# Mutating a minibinder against a bacterial metal-binding protein

The starting design is an 87-residue minibinder with three helices, set against a bacterial metal-binding protein. Every structure and outcome described here is computed rather than measured.

Target sequence, possibly a single domain: MTTSHVLALALALTALPAAAQDIHVHLSPTCGCCKAWVKHLEQAGFTPRIVESRDMAASKRALRVPDKVESCHTAVVEGYIVEGHVPASDIRRLLKERPAALGLAVPDMPVGSPGMEVPGVAPEKFETLLVGVDGETSIYGKH

Starting binder: GPTKKQRKRGIRDMEKHFKVMKKILRRLTANEKLTAKEVKKIFLQIADKIAGALTGPVAKEVRKEMKKRVKKALKKGLKERKKRLAQ

Modelled complex:
Amino acid sequence: MTTSHVLALALALTALPAAAQDIHVHLSPTCGCCKAWVKHLEQAGFTPRIVESRDMAASKRALRVPDKVESCHTAVVEGYIVEGHVPASDIRRLLKERPAALGLAVPDMPVGSPGMEVPGVAPEKFETLLVGVDGETSIYGKH
Amino acid sequence: GPTKKQRKRGIRDMEKHFKVMKKILRRLTANEKLTAKEVKKIFLQIADKIAGALTGPVAKEVRKEMKKRVKKALKKGLKERKKRLAQ
């Protein structure tokens, strides 16, 4: 086994763990828009894992989601909350930058956000917010 | 059957979605490149997608309530659009 063979094997091993991120998506059975967002995450290379919630308000409280940013579903990825229809690109940036924060949020369900696209309707402008450990928010991404 | 709490939560979820659906309908009716028939088709397709995603013990009841509200909103929205386009 030559040095070149060992190097090729090492590159293959280091590539695999970086691509597959489990995201635990807490959602209600009566969430009509949640499945479309989950599909967006799958298409972006994440591995969504559904955690069905009978009481989303209680789930959001346990996950420390501030009321002012709440949306239809709450996801958790590597200890960060991801509230609502957050674009996968912002989640990927979050996991690269690893800020000292609770996570990200897109409040409500903006028309045109991932999973909320509508033919014949122009997308709304929306912001992905960074949620600080104190619950204060700042702009993380503009869309 | 489903509990009183389960029904209440299901209706609340439906109301949050319906608020957004009303916004969508307003924008569809404002798009003058669409006919009334196209507005109706697109809006009902969105409603079907949202209703079809519902699961669990209250899904049938919530879907029925959503259909009722969708029909009412669509009738009102198309009537208001007709008025506006007539000046």
């Amino acid at each position: 086994m030559t040095t070149s063979h060992v190097l090729a094997l090492a590159l293959a091993l280091t590539a695999l763990p970086a691509a597959a991120q489990d995201i635990h998506v807490h959602l209600s059975p009566t969430c009509g828009c949640c499945k479309a967002w989950v599909k967006h995450l799958e298409q972006a290379g994440f591995t969504p894992r559904i955690v069905e919630s009978r009481d989303m308000a209680a789930s959001k409280r346990a996950l420390r989601v501030p009321d002012k940013v709440e949306s239809c579903h709450t996801a958790v990825v590597e200890g960060y909350i991801v509230e609502g229809h957050v674009p996968a690109s912002d989640i990927r940036r979050l996991l690269k930058e690893r800020p000292a924060a609770l996570g990200l949020a897109v409040p409500d369900m903006p028309v045109g956000s991932p999973g909320m696209e509508v033919p014949g309707v122009a997308p709304e402008k929306f912001e992905t917010l960074l949620v600080g450990v104190d619950g204060e928010t700042s702009i993380y991404g503009k869309h | 059957g489903p509990t009183k709490k389960q029904r209440k939560r299901g209706i609340r979820d439906m109301e949050k979605h319906f608020k957004v659906m009303k916004k969508i309908l307003r924008r569809l009716t404002a798009n003058e490149k669409l006919t009334a028939k196209e507005v109706k088709k697109i809006f009902l397709q969105i409603a079907d997608k949202i209703a079809g995603a519902l699961t669990g013990p209250v899904a049938k009841e919530v879907r029925k309530e959503m259909k009722k509200r969708v029909k009412k909103a669509l009738k009102k929205g198309l009537k208001e659009r007709k008025k506006r386009l007539a000046q």

Helix 1 of the binder supplies most of the interface. At its polar end, Arg9 forms a salt bridge with target Asp55, Asp13 hydrogen-bonds to target Ser28 and Thr30, and His17 lies against target Cys31, Gly32 and Cys33. Further along, binder Val20, Ile24 and Leu28 meet a hydrophobic patch made of target Met109, Val111, Val118 and Val121, while binder Lys23 and Arg27 pair with target Glu124.

Helix 2 places Ile46 on target Val118, and Ile50 and Ala53 on target Gly32. In the following loop, binder Thr55 hydrogen-bonds to the backbone of target Pro29. Each round mutates the best design so far, called the baseline, and is judged against it.

## Round 1: V20A

Predicted affinity for V20A is compromised. Val20 in binder helix 1 rests against target Met109, which the shorter alanine only grazes. The binder shifts, gaining some contacts but losing the salt bridge from its Arg9 to target Asp55. Reduced hydrophobic packing is a plausible cause, and Val20 stays.

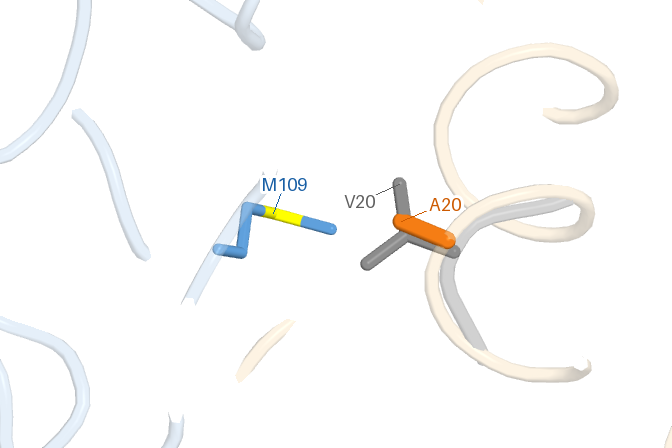
V20A beside target Met109, with the old binder laid onto the new pose, the old side chain gray, the new one orange and target residues blue. These views use one predicted model apiece and draw its polar contacts as dashes; the text counts only contacts that most of the models share.

## Round 2: R27M

R27M yields what is predicted to be a better binder than the baseline. Arg27 in helix 1 lies against target Val121 and pairs with target Glu124. Methionine gives up that salt bridge but touches both Val111 and Val121, and binder Ile42 gains contact with target Pro119. A flexible nonpolar side chain probably suits these valines better than a charged one. R27M joins the baseline.

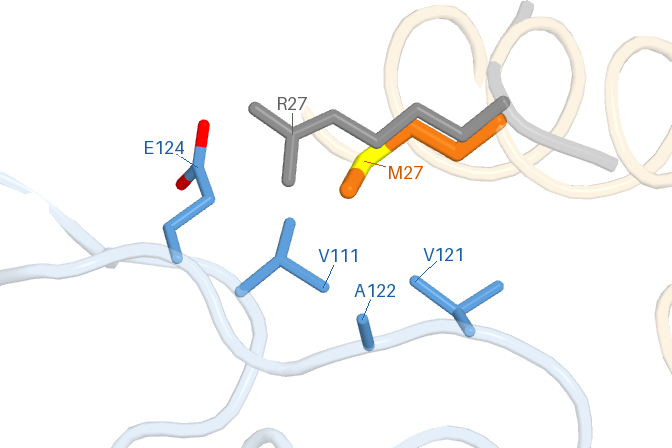
R27M with target Val111, Val121, Ala122 and Glu124.

## Round 3: I46M

The I46M variant roughly keeps its predicted affinity. Ile46 in binder helix 2 sits against target Val118, whereas methionine only brushes it. Close packing at this spot appears not to be critical, and the baseline is unchanged.

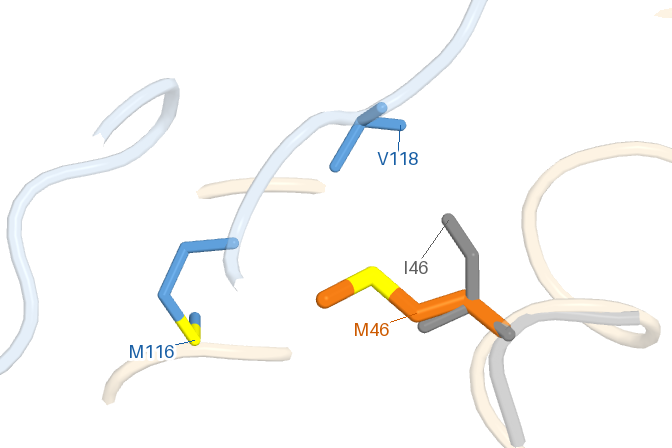
I46M with target Met116 and Val118.

## Round 4: K68R

The takeaway for K68R is that modelled binding holds steady. At this site in binder helix 3, neither lysine nor arginine makes lasting contact with the target, and the positive charge is conserved. The mutation is not kept.

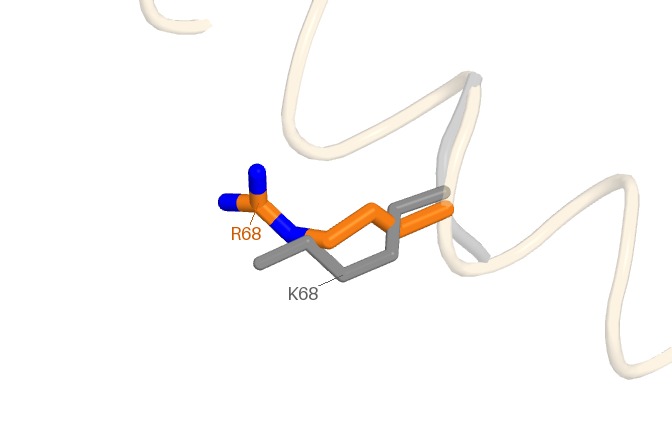
K68R, with no target residue near enough to draw.

## Round 5: M66F

Predicted affinity for M66F is essentially unaltered. Phenylalanine is bulkier and stiffer than methionine, but neither engages the target from this position in binder helix 3. Met66 stays.

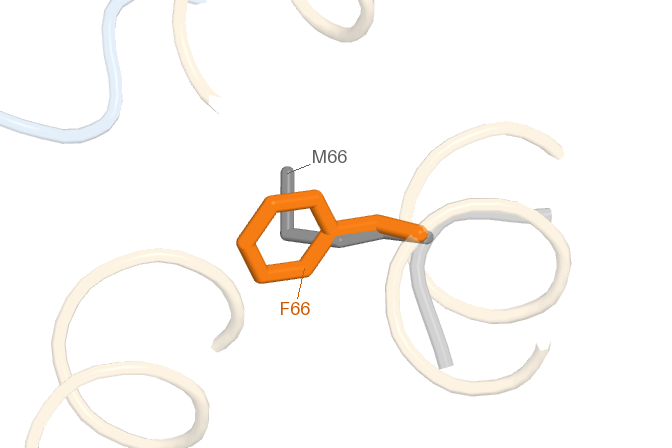
M66F, with no target residue within drawing range.

## Round 6: I42V

With I42V, the binder is expected to be on par with the baseline. Valine is one carbon smaller than isoleucine, yet it still reaches target Pro119 from helix 2. That carbon seems dispensable, but removing it brings no clear benefit, so Ile42 remains.

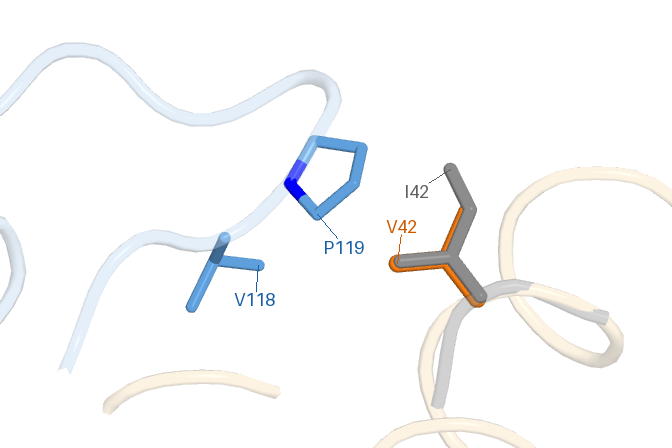
I42V with target Val118 and Pro119.

## Round 7: I24V

The I24V variant retains about the same computed affinity. Ile24 in binder helix 1 contacts target Val111 and Val118, and valine does likewise. A smaller branched hydrophobic residue apparently suffices here. The mutation is not adopted.

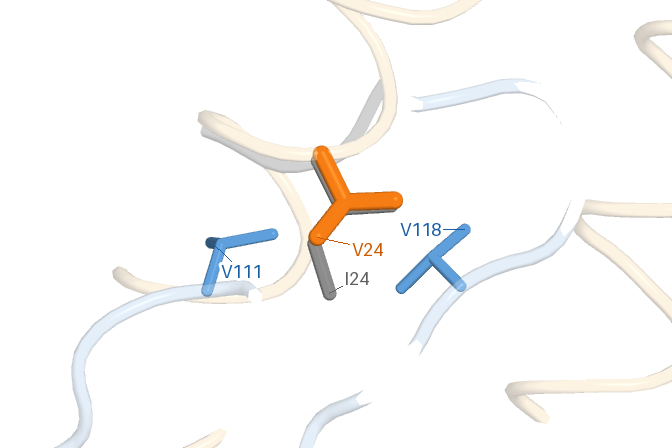
I24V with target Val111 and Val118.

## Round 8: I42L

For I42L, predicted binding holds steady. Leucine preserves the contact with target Pro119, and binder Leu28 gains one with target Gly120. Together with round 6, this suggests that position 42 tolerates different nonpolar shapes. The baseline keeps isoleucine.

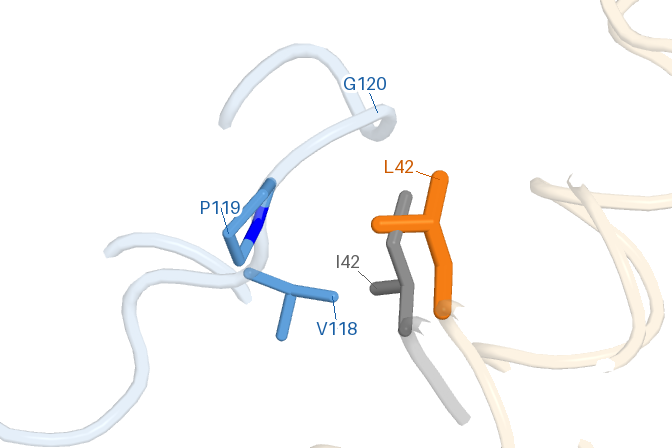
I42L with target Val118, Pro119 and Gly120.

## Round 9: R12K

Modelled affinity for R12K is about unchanged. Although position 12 belongs to the binder's main interface helix, neither arginine nor lysine holds a contact with the target in this pose. Arg12 is retained.

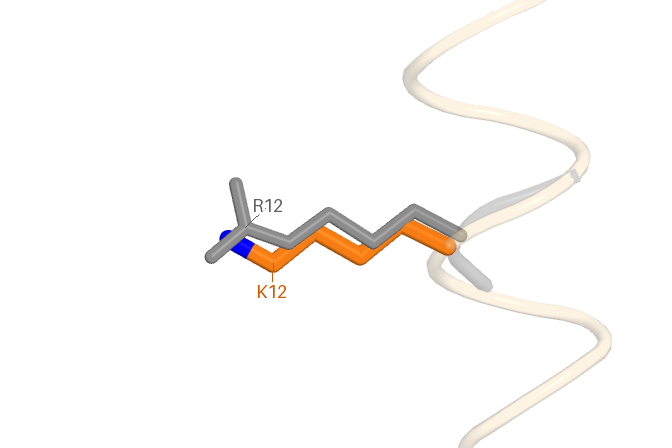
R12K, with no target residue close enough to show.

## Round 10: D13Q/I42Y/I50N/A53Y

The D13Q/I42Y/I50N/A53Y binder is predicted to be level with the baseline. In helix 1, Gln13 hydrogen-bonds to target Glu70, where aspartate engaged Ser28 and Thr30. In helix 2, Tyr42 maintains the contact with target Pro119. Binder position 50 leaves target Gly32 and, as asparagine, hydrogen-bonds to the backbone of Cys33. Binder position 53 leaves target Gly32 and Lys35 and, as tyrosine, meets Cys72.

The pose shifts, and binder Arg9 trades target Asp55 for Glu70 while coming close to the like charge of target Arg61. Gains and losses may cancel, but the individual effects cannot be separated. None of these mutations is carried forward.

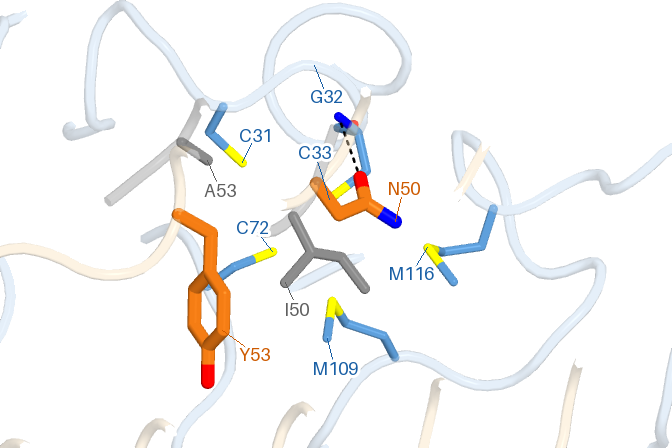
A53Y and I50N with target Cys31, Gly32, Cys33 and Cys72, the old binder laid onto the new pose.

## Round 11: L28E

The L28E variant suffers a large loss of predicted affinity. Leu28 in binder helix 1 leans on target Val121. With glutamate, the binder cannot be placed reliably, so its new contacts are unknown. A likely explanation is the cost of stripping water from a charged group beside a hydrophobic patch. Leu28 stays.

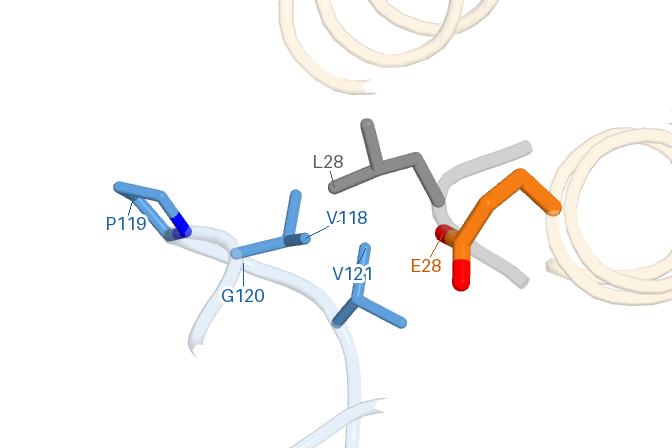
L28E with target Val118, Pro119, Gly120 and Val121.

## Round 12: T55V

The takeaway for T55V is that predicted binding improves. Thr55, in the binder loop after helix 2, hydrogen-bonds to the backbone of target Pro29. Valine has a methyl in place of the hydroxyl and settles against target Ser28 and Met56 instead.

The pose shifts as well. Binder Arg9 exchanges target Arg54 and Asp55 for a salt bridge with Glu70, binder Lys16 pairs with target Asp108, and binder His17 meets target Met109. The gain may owe as much to this new seating as to the valine's own contacts. T55V joins R27M in the baseline.

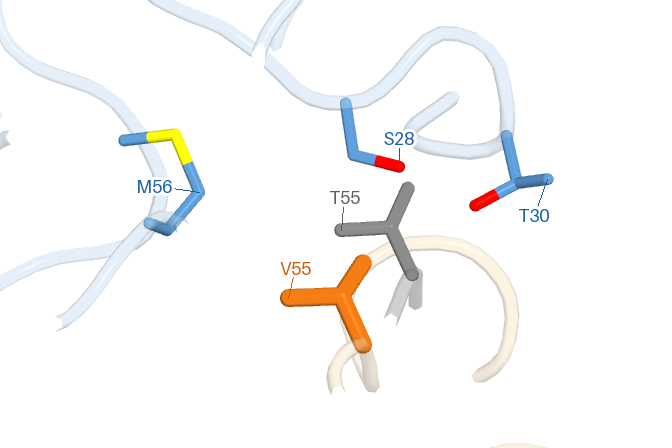
T55V with target Ser28, Thr30 and Met56, the old binder laid onto the new pose.

## Round 13: K49M

Computed affinity for K49M is effectively unaltered. Lys49 in binder helix 2 touches target Gly32, and methionine extends the contact to Cys33. Removing the charge and widening the contact bring no clear advantage, so the baseline stands.

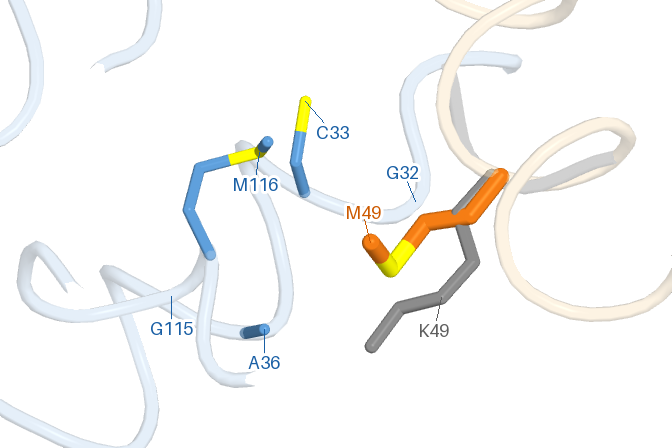
K49M with target Gly32, Cys33, Ala36, Gly115 and Met116.

## Round 14: T35S/I46M/K49M/V55T

T35S/I46M/K49M/V55T is predicted to make a better binder than the baseline. Binder loop position 35 has no persistent target contact as threonine or serine. In helix 2, Met46 touches target Val118 as isoleucine did. Binder Met49 keeps the contact with target Gly32, adds Cys33, and forms a backbone-to-backbone hydrogen bond with Gly32.

The restored Thr55 does not return to target Pro29. Where valine met target Ser28 and Met56, threonine lies along Arg54, Asp55 and Met56 and hydrogen-bonds to the Met56 backbone. Binder Gly56 gains a backbone hydrogen bond to target Arg54, while binder Arg63 loses its packing against target Thr30.

I46M and K49M each made little difference alone, and threonine at 55 was previously less favorable than valine. The mutations may therefore depend on one another or on the pose, and no single one can be credited. All four are carried forward.

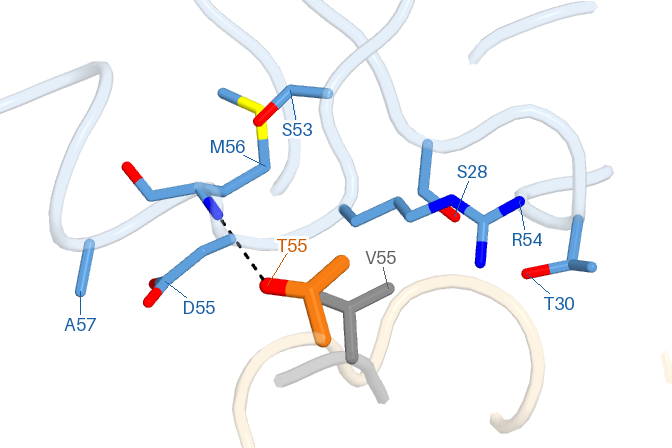
V55T with target Ser28, Thr30, Arg54, Asp55 and Met56.

## Round 15: M27L/S35T/M46Q/M66F

The M27L/S35T/M46Q/M66F variant keeps about the same predicted affinity. Binder Leu27 holds target Val121 but lacks methionine's contact with Val111. Binder Gln46, though polar, still rests on target Val118, and positions 35 and 66 remain without stable target contacts. Elsewhere, binder Arg12 gains a salt bridge with target Glu70, and binder Thr55 loses its packing against target Met56. These changes may offset one another, and the set is not adopted.

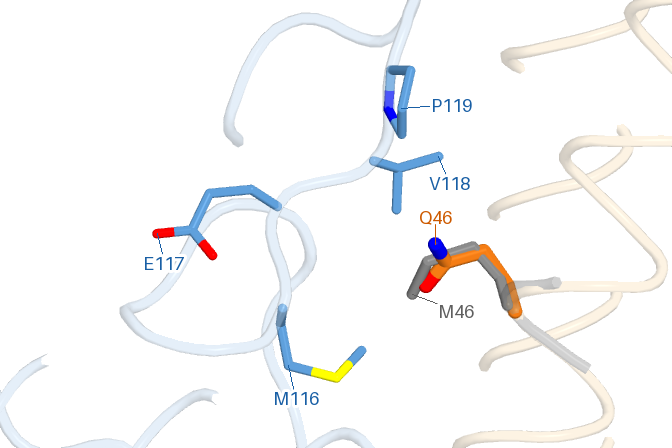
M46Q with target Met116, Glu117, Val118 and Pro119.

## Round 16: L34T

For L34T, predicted binding deteriorates sharply. Leu34, in the loop between binder helices 1 and 2, only skims target Gly120. Threonine makes no lasting contact, while binder Val20 gains one with target Met109. These contacts do not explain so large a loss. Leucine might support the binder's own fold, but that is conjecture. Leu34 stays.

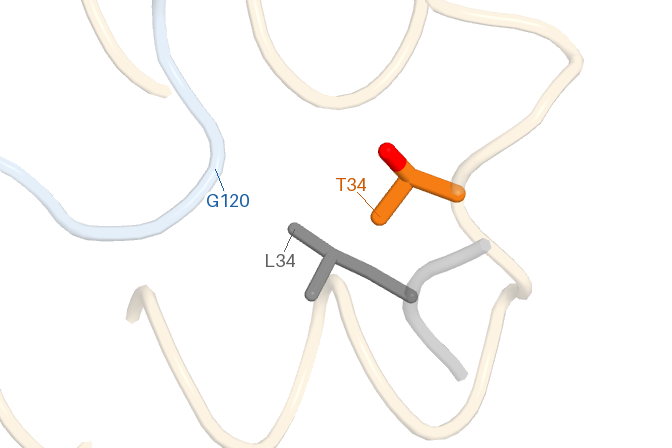
L34T with target Gly120.

## The resulting design

The best design overall comes from round 14 and differs from the start by R27M/T35S/I46M/K49M. It is predicted to bind far better than the starting design, and its interface is modelled with confidence.

Final binder: GPTKKQRKRGIRDMEKHFKVMKKILRMLTANEKLSAKEVKKIFLQMADMIAGALTGPVAKEVRKEMKKRVKKALKKGLKERKKRLAQ

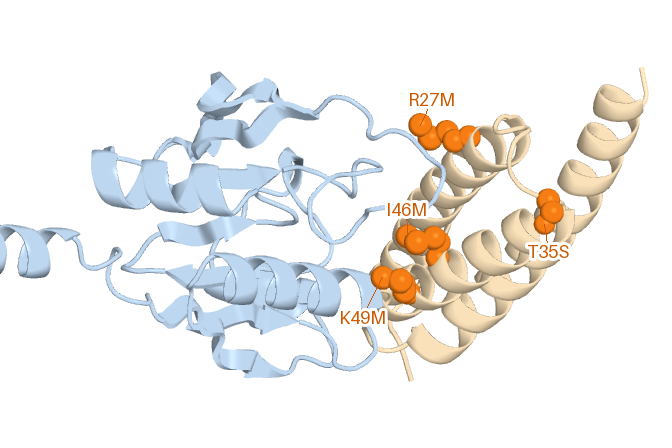
The whole final complex, with the target pale blue, the binder pale orange and side chains that differ from the start as orange spheres.

## What this target wants from a binder

The predictions favor nonpolar side chains over target Val111, Val118 and Val121: isoleucine or valine at binder position 24, methionine rather than arginine at 27, and leucine at 28. Leucine at 27 is also tolerated in combination with other mutations. Binder positions 42 and 46, facing target Pro119 and Val118, accept varied side chains, while binder His17 and Ile50 cover target Met109.

Around this patch, the favored pose pairs binder Arg9, Lys16 and Lys23 with target Glu70, Asp108 and Glu124, which suggests keeping those positions positive. It also uses the target's backbone, with hydrogen bonds from binder Asn31 to Gly120, from binder Met49 and Gly52 to Gly32 and Cys31, and from binder Thr55 and Gly56 to Met56 and Arg54. The choice between threonine and valine at binder position 55 appears to depend on context.

The substitutions tried at binder positions 12, 66 and 68 offer little. The predictions argue against shrinking binder Val20 to alanine, at least in the starting pose, and most strongly against placing glutamate at 28 or replacing Leu34 with threonine.